The target is a eukaryotic ADP-ribosylation factor, a small GTPase that regulates membrane traffic. The site spans its N-terminal helix, the adjoining strands and loops, and a further helix.

Target sequence: MGSWLSKLLGKKEMRILMVGLDAAGKTSILYKLKLGEIVTTIPTIGFNVETVEYKNISFTVWDVGGQDKIRPLWRHYYQNTQAIIFVVDSNDRDRIGEAREELMKMLNEDEMRNAILLVFANKHDLPQAMSISEVTEKLGLQTIKNRKWYCQTSCATNGDGLYEGLDWLADNLK

Starting minibinder, 77 residues in length: DPGGHPVTVLLRELAKQNRKFKSAEEIRKIMKKMFKKMVEEYKKENGGKLSEKEKRNIDMIYDDIDIAADFYYVLTQ

All structures and changes in binding described here are computed rather than measured. Each trial modifies the parent sequence, the best design so far, and is compared with it. Residues belong to the binder unless assigned to the target.

In the first trial, Ile61Val/Phe71Trp is likely a wash and is not kept. On helix 3, Trp71 retains target Phe47, Val64 and Leu73 but trades target Tyr77 for Trp62 and Trp74, apparently an even exchange of aromatic neighbours. Position 61 stays peripheral.

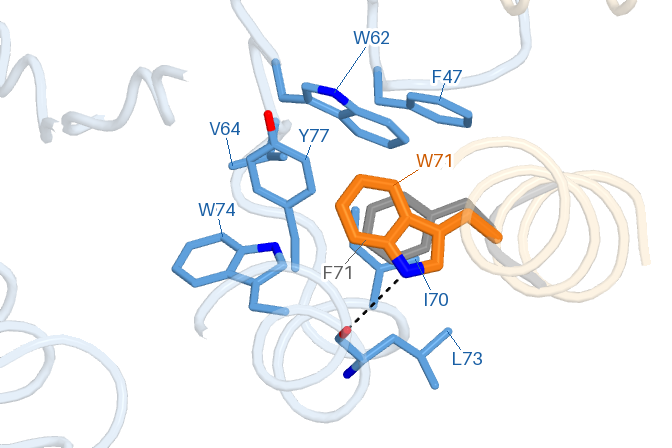
Phe71Trp, with the old side chain gray, the new one orange, and target residues including Phe47, Trp62 and Leu73 blue. The close-ups each come from a single predicted structure, whose polar contacts are dashed; the text goes by what most predictions agree on, which may be fewer bonds.

Per the model, Ala68Ser/Phe71Asp probably impairs recognition of the target severely. Both original side chains rest against target Phe47, and the variant cannot be placed reliably. Burying polar groups, especially a carboxylate, in this hydrophobic patch is a plausible cause.

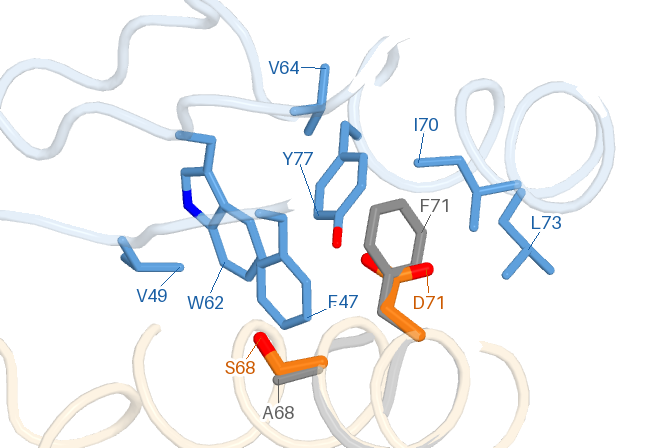
Ala68Ser/Phe71Asp laid onto the parent pose, beside target Phe47, Trp62 and Leu73.

No effect on affinity is expected from Asn57Leu/Leu75Tyr. Leu57 gives up hydrogen bonds to the target backbone at Leu9 and Lys11, while Tyr75, at the far end of helix 3, forms new ones at target Gly46 and Gly65. Loss and gain may cancel, and the parent sequence stands.

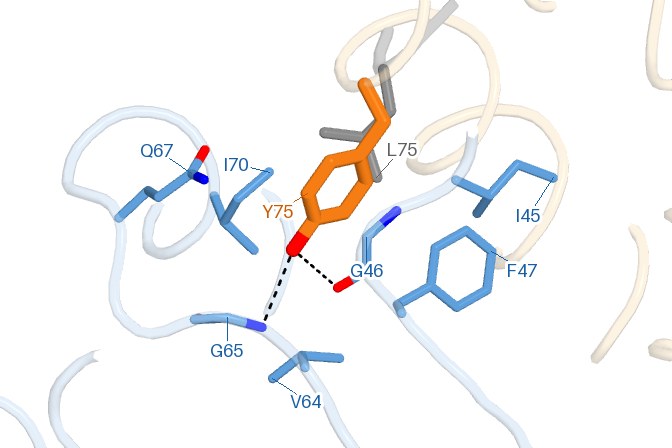
Leu75Tyr with target Gly46, Phe47, Gly65 and Ile70.

Tyr42Val/Asp64Ser is likely neutral and is also set aside. On helix 2, valine reaches target Leu5, Ser6 and Leu9 just as tyrosine does. Ser64 replaces a salt bridge to target Arg15 with a hydrogen bond, but Asp63 takes over the bridge, perhaps compensating.

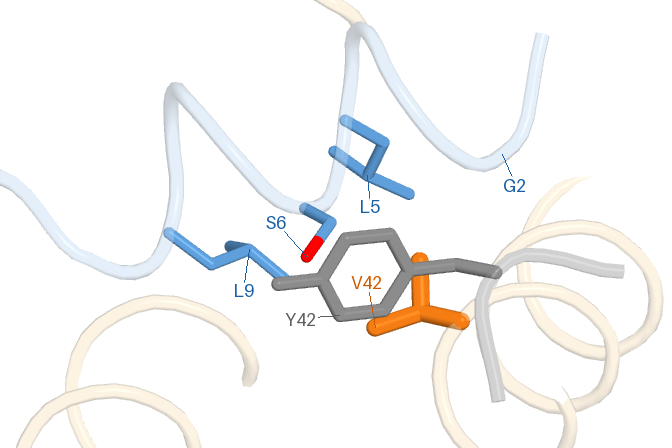
Tyr42Val with target Leu5, Ser6 and Leu9.

According to the model, Asn57Arg probably enhances recognition. Where asparagine bonds to the target backbone, the longer, positively charged arginine forms a salt bridge with target Glu13 while still touching target Leu9. This charge pairing may explain the gain, and Arg57 enters the parent sequence.

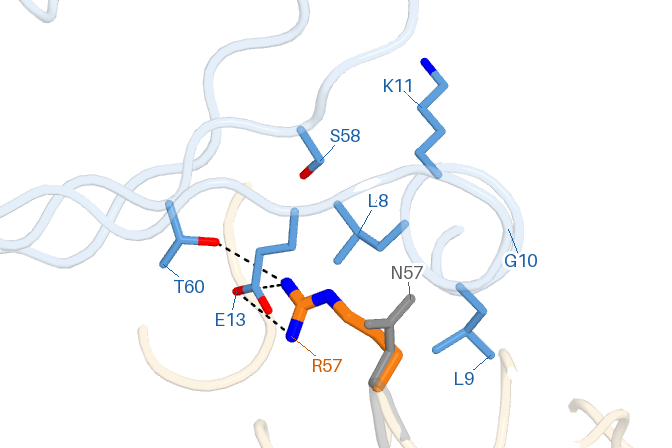
Asn57Arg with target Leu9, Lys11 and Glu13.

The predicted effect of Asp64Tyr on affinity is detrimental. Tyrosine turns a like-charge approach to target Glu13 into a hydrogen bond and lies against target Arg15, Thr60 and Trp62. It also forfeits the salt bridge to target Arg15, which may cost more in this background.

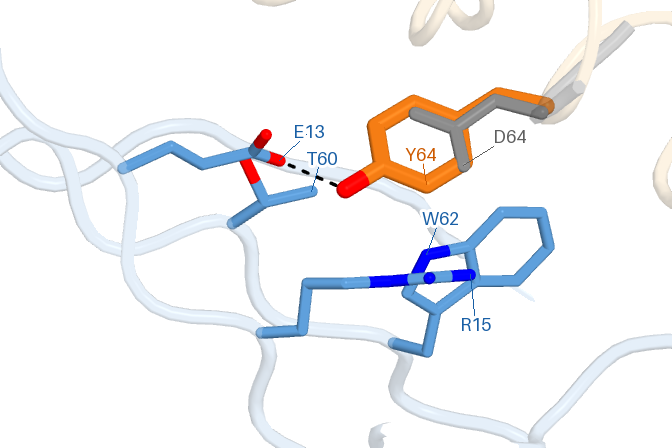
Asp64Tyr with target Glu13, Arg15, Thr60 and Trp62.

Tyr42Val/Lys53Leu is likely an improvement, and both changes are carried forward. Val42 keeps target Leu5 and Ser6, and nearby Met38 now also meets target Leu5. Leu53, early in helix 3, exchanges a hydrogen bond to the backbone of target Gly10 for packing against it. The fit around the target's N-terminal helix may be closer, although neither change is tested alone.

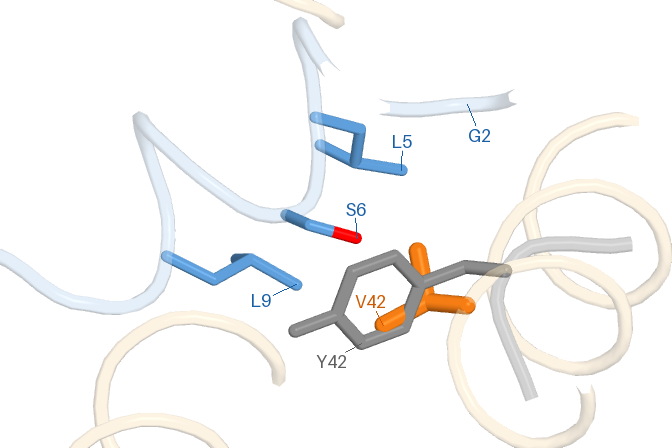
Tyr42Val beside target Gly2, Leu5, Ser6 and Leu9.

Per the model, His5Asn/Phe71Val probably leaves recognition intact, and the parent sequence is retained. In the binder's opening loop, Asn5 loses target Thr60 but hydrogen-bonds to target Thr51. Val71 still meets target Phe47, Ile70 and Leu73, suggesting that this position does not require a ring.

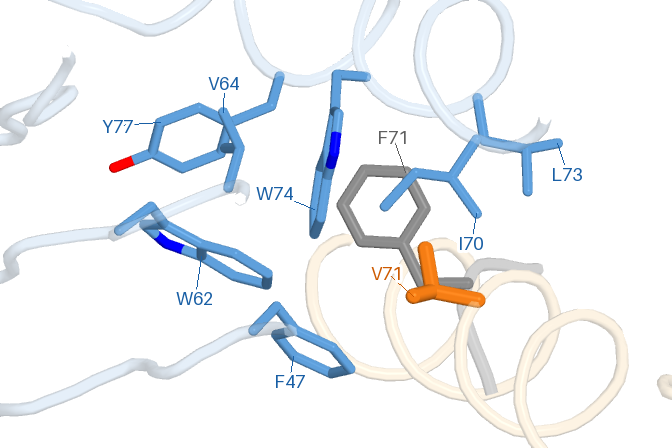
Phe71Val with target Phe47, Ile70, Leu73 and Trp74.

The expected effect of Arg57Gln on affinity is strongly detrimental. Glutamine hydrogen-bonds to target Glu13 but loses both the salt bridge and arginine's bonds to the target backbone at Leu8 and Lys11. A shorter, neutral side chain seems unable to hold these partners at once.

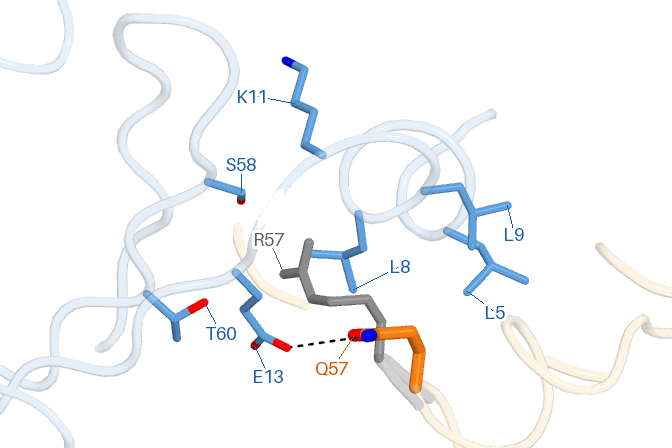
Arg57Gln with target Leu8, Lys11 and Glu13.

Glu54Lys/Asp64Tyr is likely an improvement and becomes the parent sequence. Lys54 keeps target Leu9, adding contact with target Gly10 and a hydrogen bond to target Ser6. Tyr64 again bonds to target Glu13 and covers target Thr60 and Trp62. Since Asp64Tyr alone is unfavourable in an earlier background, the gain may come from Lys54, from the combination, or from a setting that now suits tyrosine.

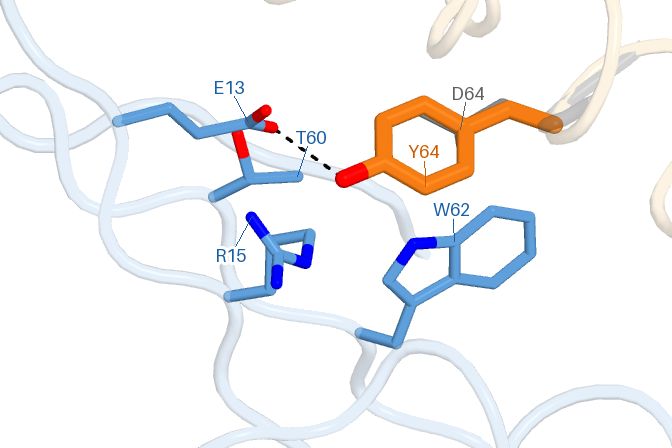
Asp64Tyr beside target Glu13, Arg15, Thr60 and Trp62.

In the model, Met38Arg/Val42Ser probably weakens recognition greatly. Arg38 keeps target Trp4 but loses Leu5, while Ser42 keeps target Leu5 but loses Ser6 and Leu9. Together the two polar replacements appear to strip helix 2 of the nonpolar face it offers these leucines.

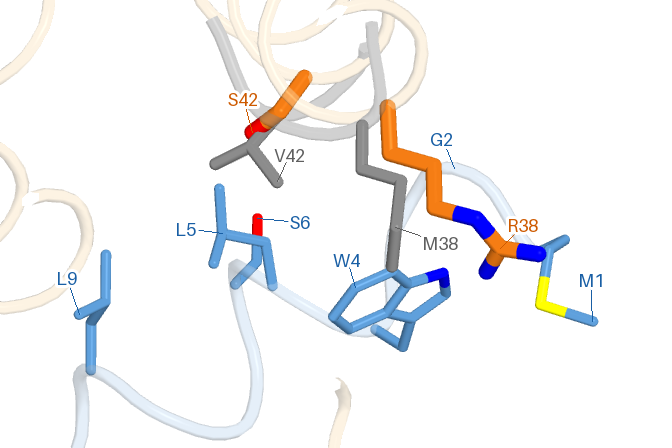
Met38Arg/Val42Ser with target Trp4, Leu5, Ser6 and Leu9.

The computed effect of Gly4Ser/Phe71Met on affinity is beneficial, and both changes are adopted. Met71 retains target Phe47, Trp62, Ile70 and Leu73, exchanging target Val64 and Tyr77 for Trp74. Its flexible chain may follow the hydrophobic surface better than a rigid ring. Ser4, like glycine, only grazes the target, but the neighbouring Gly3 backbone gains a hydrogen bond to target Lys34, so either change could contribute.

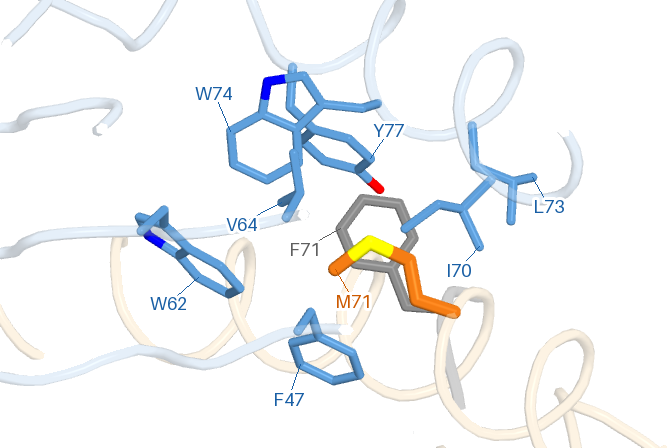
Phe71Met with target Phe47, Trp62, Leu73 and Trp74.

Leu53Ser/Lys54Leu is likely a major setback. Ser53 no longer rests on target Gly10 and Lys11. Leu54 meets target Leu5 in place of Leu9 and Gly10, and its side chain cannot hydrogen-bond to target Ser6. The pair presumably loosens the hold on the end of the target's N-terminal helix.

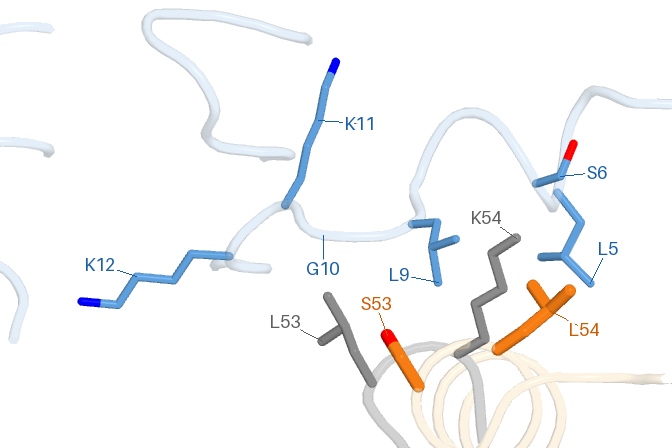
Leu53Ser/Lys54Leu with target Ser6, Leu9, Gly10 and Lys11.

Per the model, Thr8Lys probably leaves recognition unchanged, and it is not adopted. On helix 1, threonine's hydrogen bond to the backbone of target Val49 gives way to one with target Asn48 and a salt bridge to target Glu50. The two polar arrangements seem comparable.

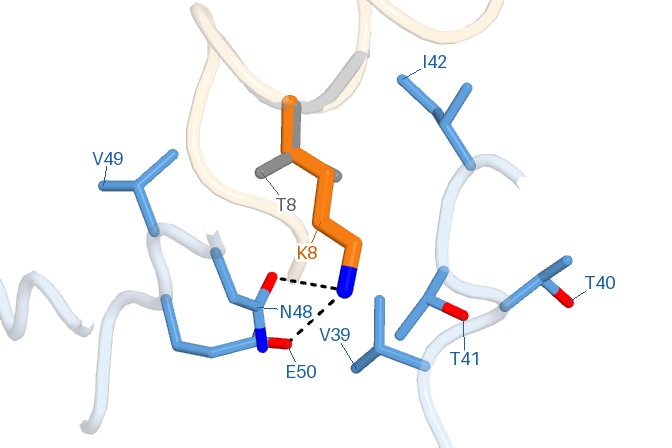
Thr8Lys with target Asn48, Val49 and Glu50.

No change in affinity is predicted for Arg12His/Glu41Gln, leaving the parent sequence in place. His12 loses arginine's packing against target Thr40 and Ile42 and its hydrogen bond to the former's backbone, while position 41 remains at the fringe. The contacts do not explain why these losses are tolerated.

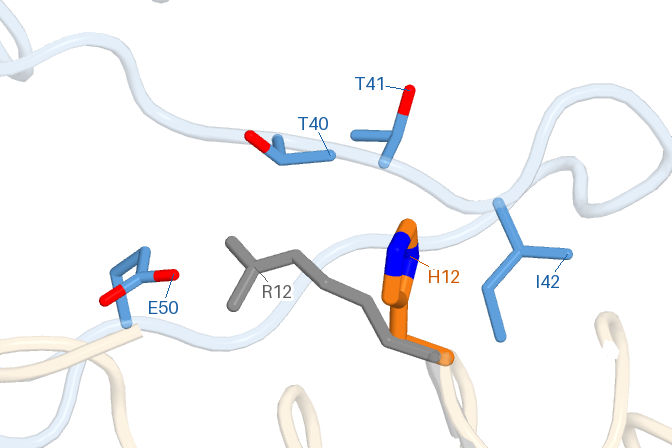
Arg12His with target Thr40 and Ile42.

Leu11Tyr/Val42Ser is likely a large setback. Tyr11 trades target Ile42 for Ile45 and bonds to the backbone of target Phe47. Ser42 bonds to target Trp4 but loses target Ser6 and Leu9, and the binder shifts position. Serine at 42 features in both this decline and an earlier one, hinting at a need for nonpolar packing, though added bulk at 11 may also matter.

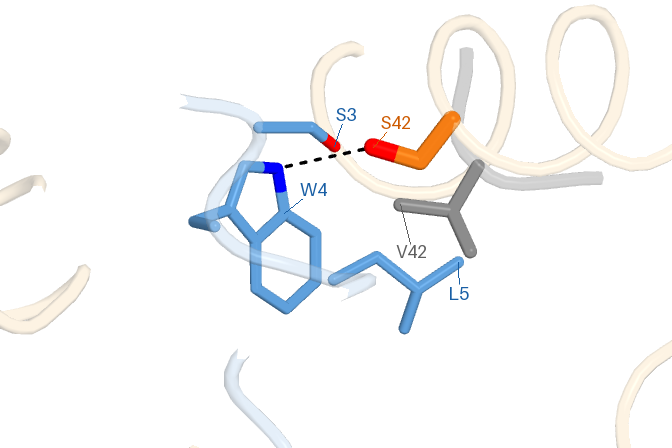
Val42Ser with target Ser3, Trp4 and Leu5, the parent binder laid onto the new pose.

The best design carries Gly4Ser/Tyr42Val/Lys53Leu/Glu54Lys/Asn57Arg/Asp64Tyr/Phe71Met. It is predicted to bind far better than the starting design, through a confidently modelled interface.

Final sequence: DPGSHPVTVLLRELAKQNRKFKSAEEIRKIMKKMFKKMVEEVKKENGGKLSELKKRRIDMIYDYIDIAADMYYVLTQ

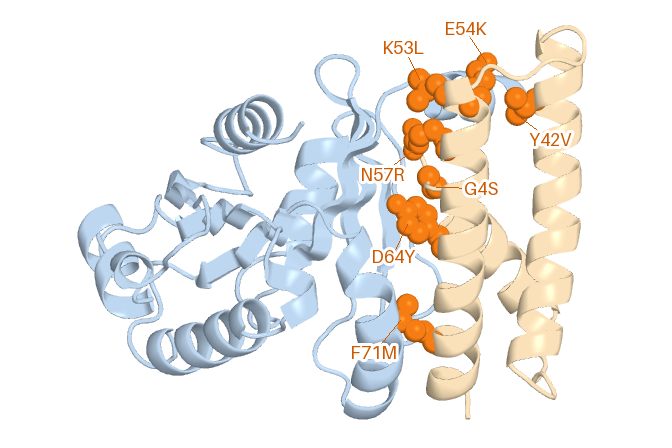
The final complex, with the target pale blue, the binder pale orange, and side chains that differ from the start as orange spheres.

The predictions favour a binder that combines two hydrophobic contact areas with a charged link between them. The clearest preference, supported by single changes, is for arginine at 57, paired with target Glu13. The patch around target Phe47, Trp62 and Leu73 suits a nonpolar residue at 71, methionine in the best design, supported by Leu11, Ala68 and Leu75. The target's N-terminal helix is best served by nonpolar Met38, Val42 and Leu53 alongside hydrogen-bonding Lys54, although this evidence comes from paired changes. Tyrosine at 64 is favoured only in combination, and positions 8 and 12 tolerate the polar alternatives tried. The predictions argue against neutralizing position 57, replacing Leu53 and Lys54 with serine and leucine, or making the 38/42 or 68/71 pair polar.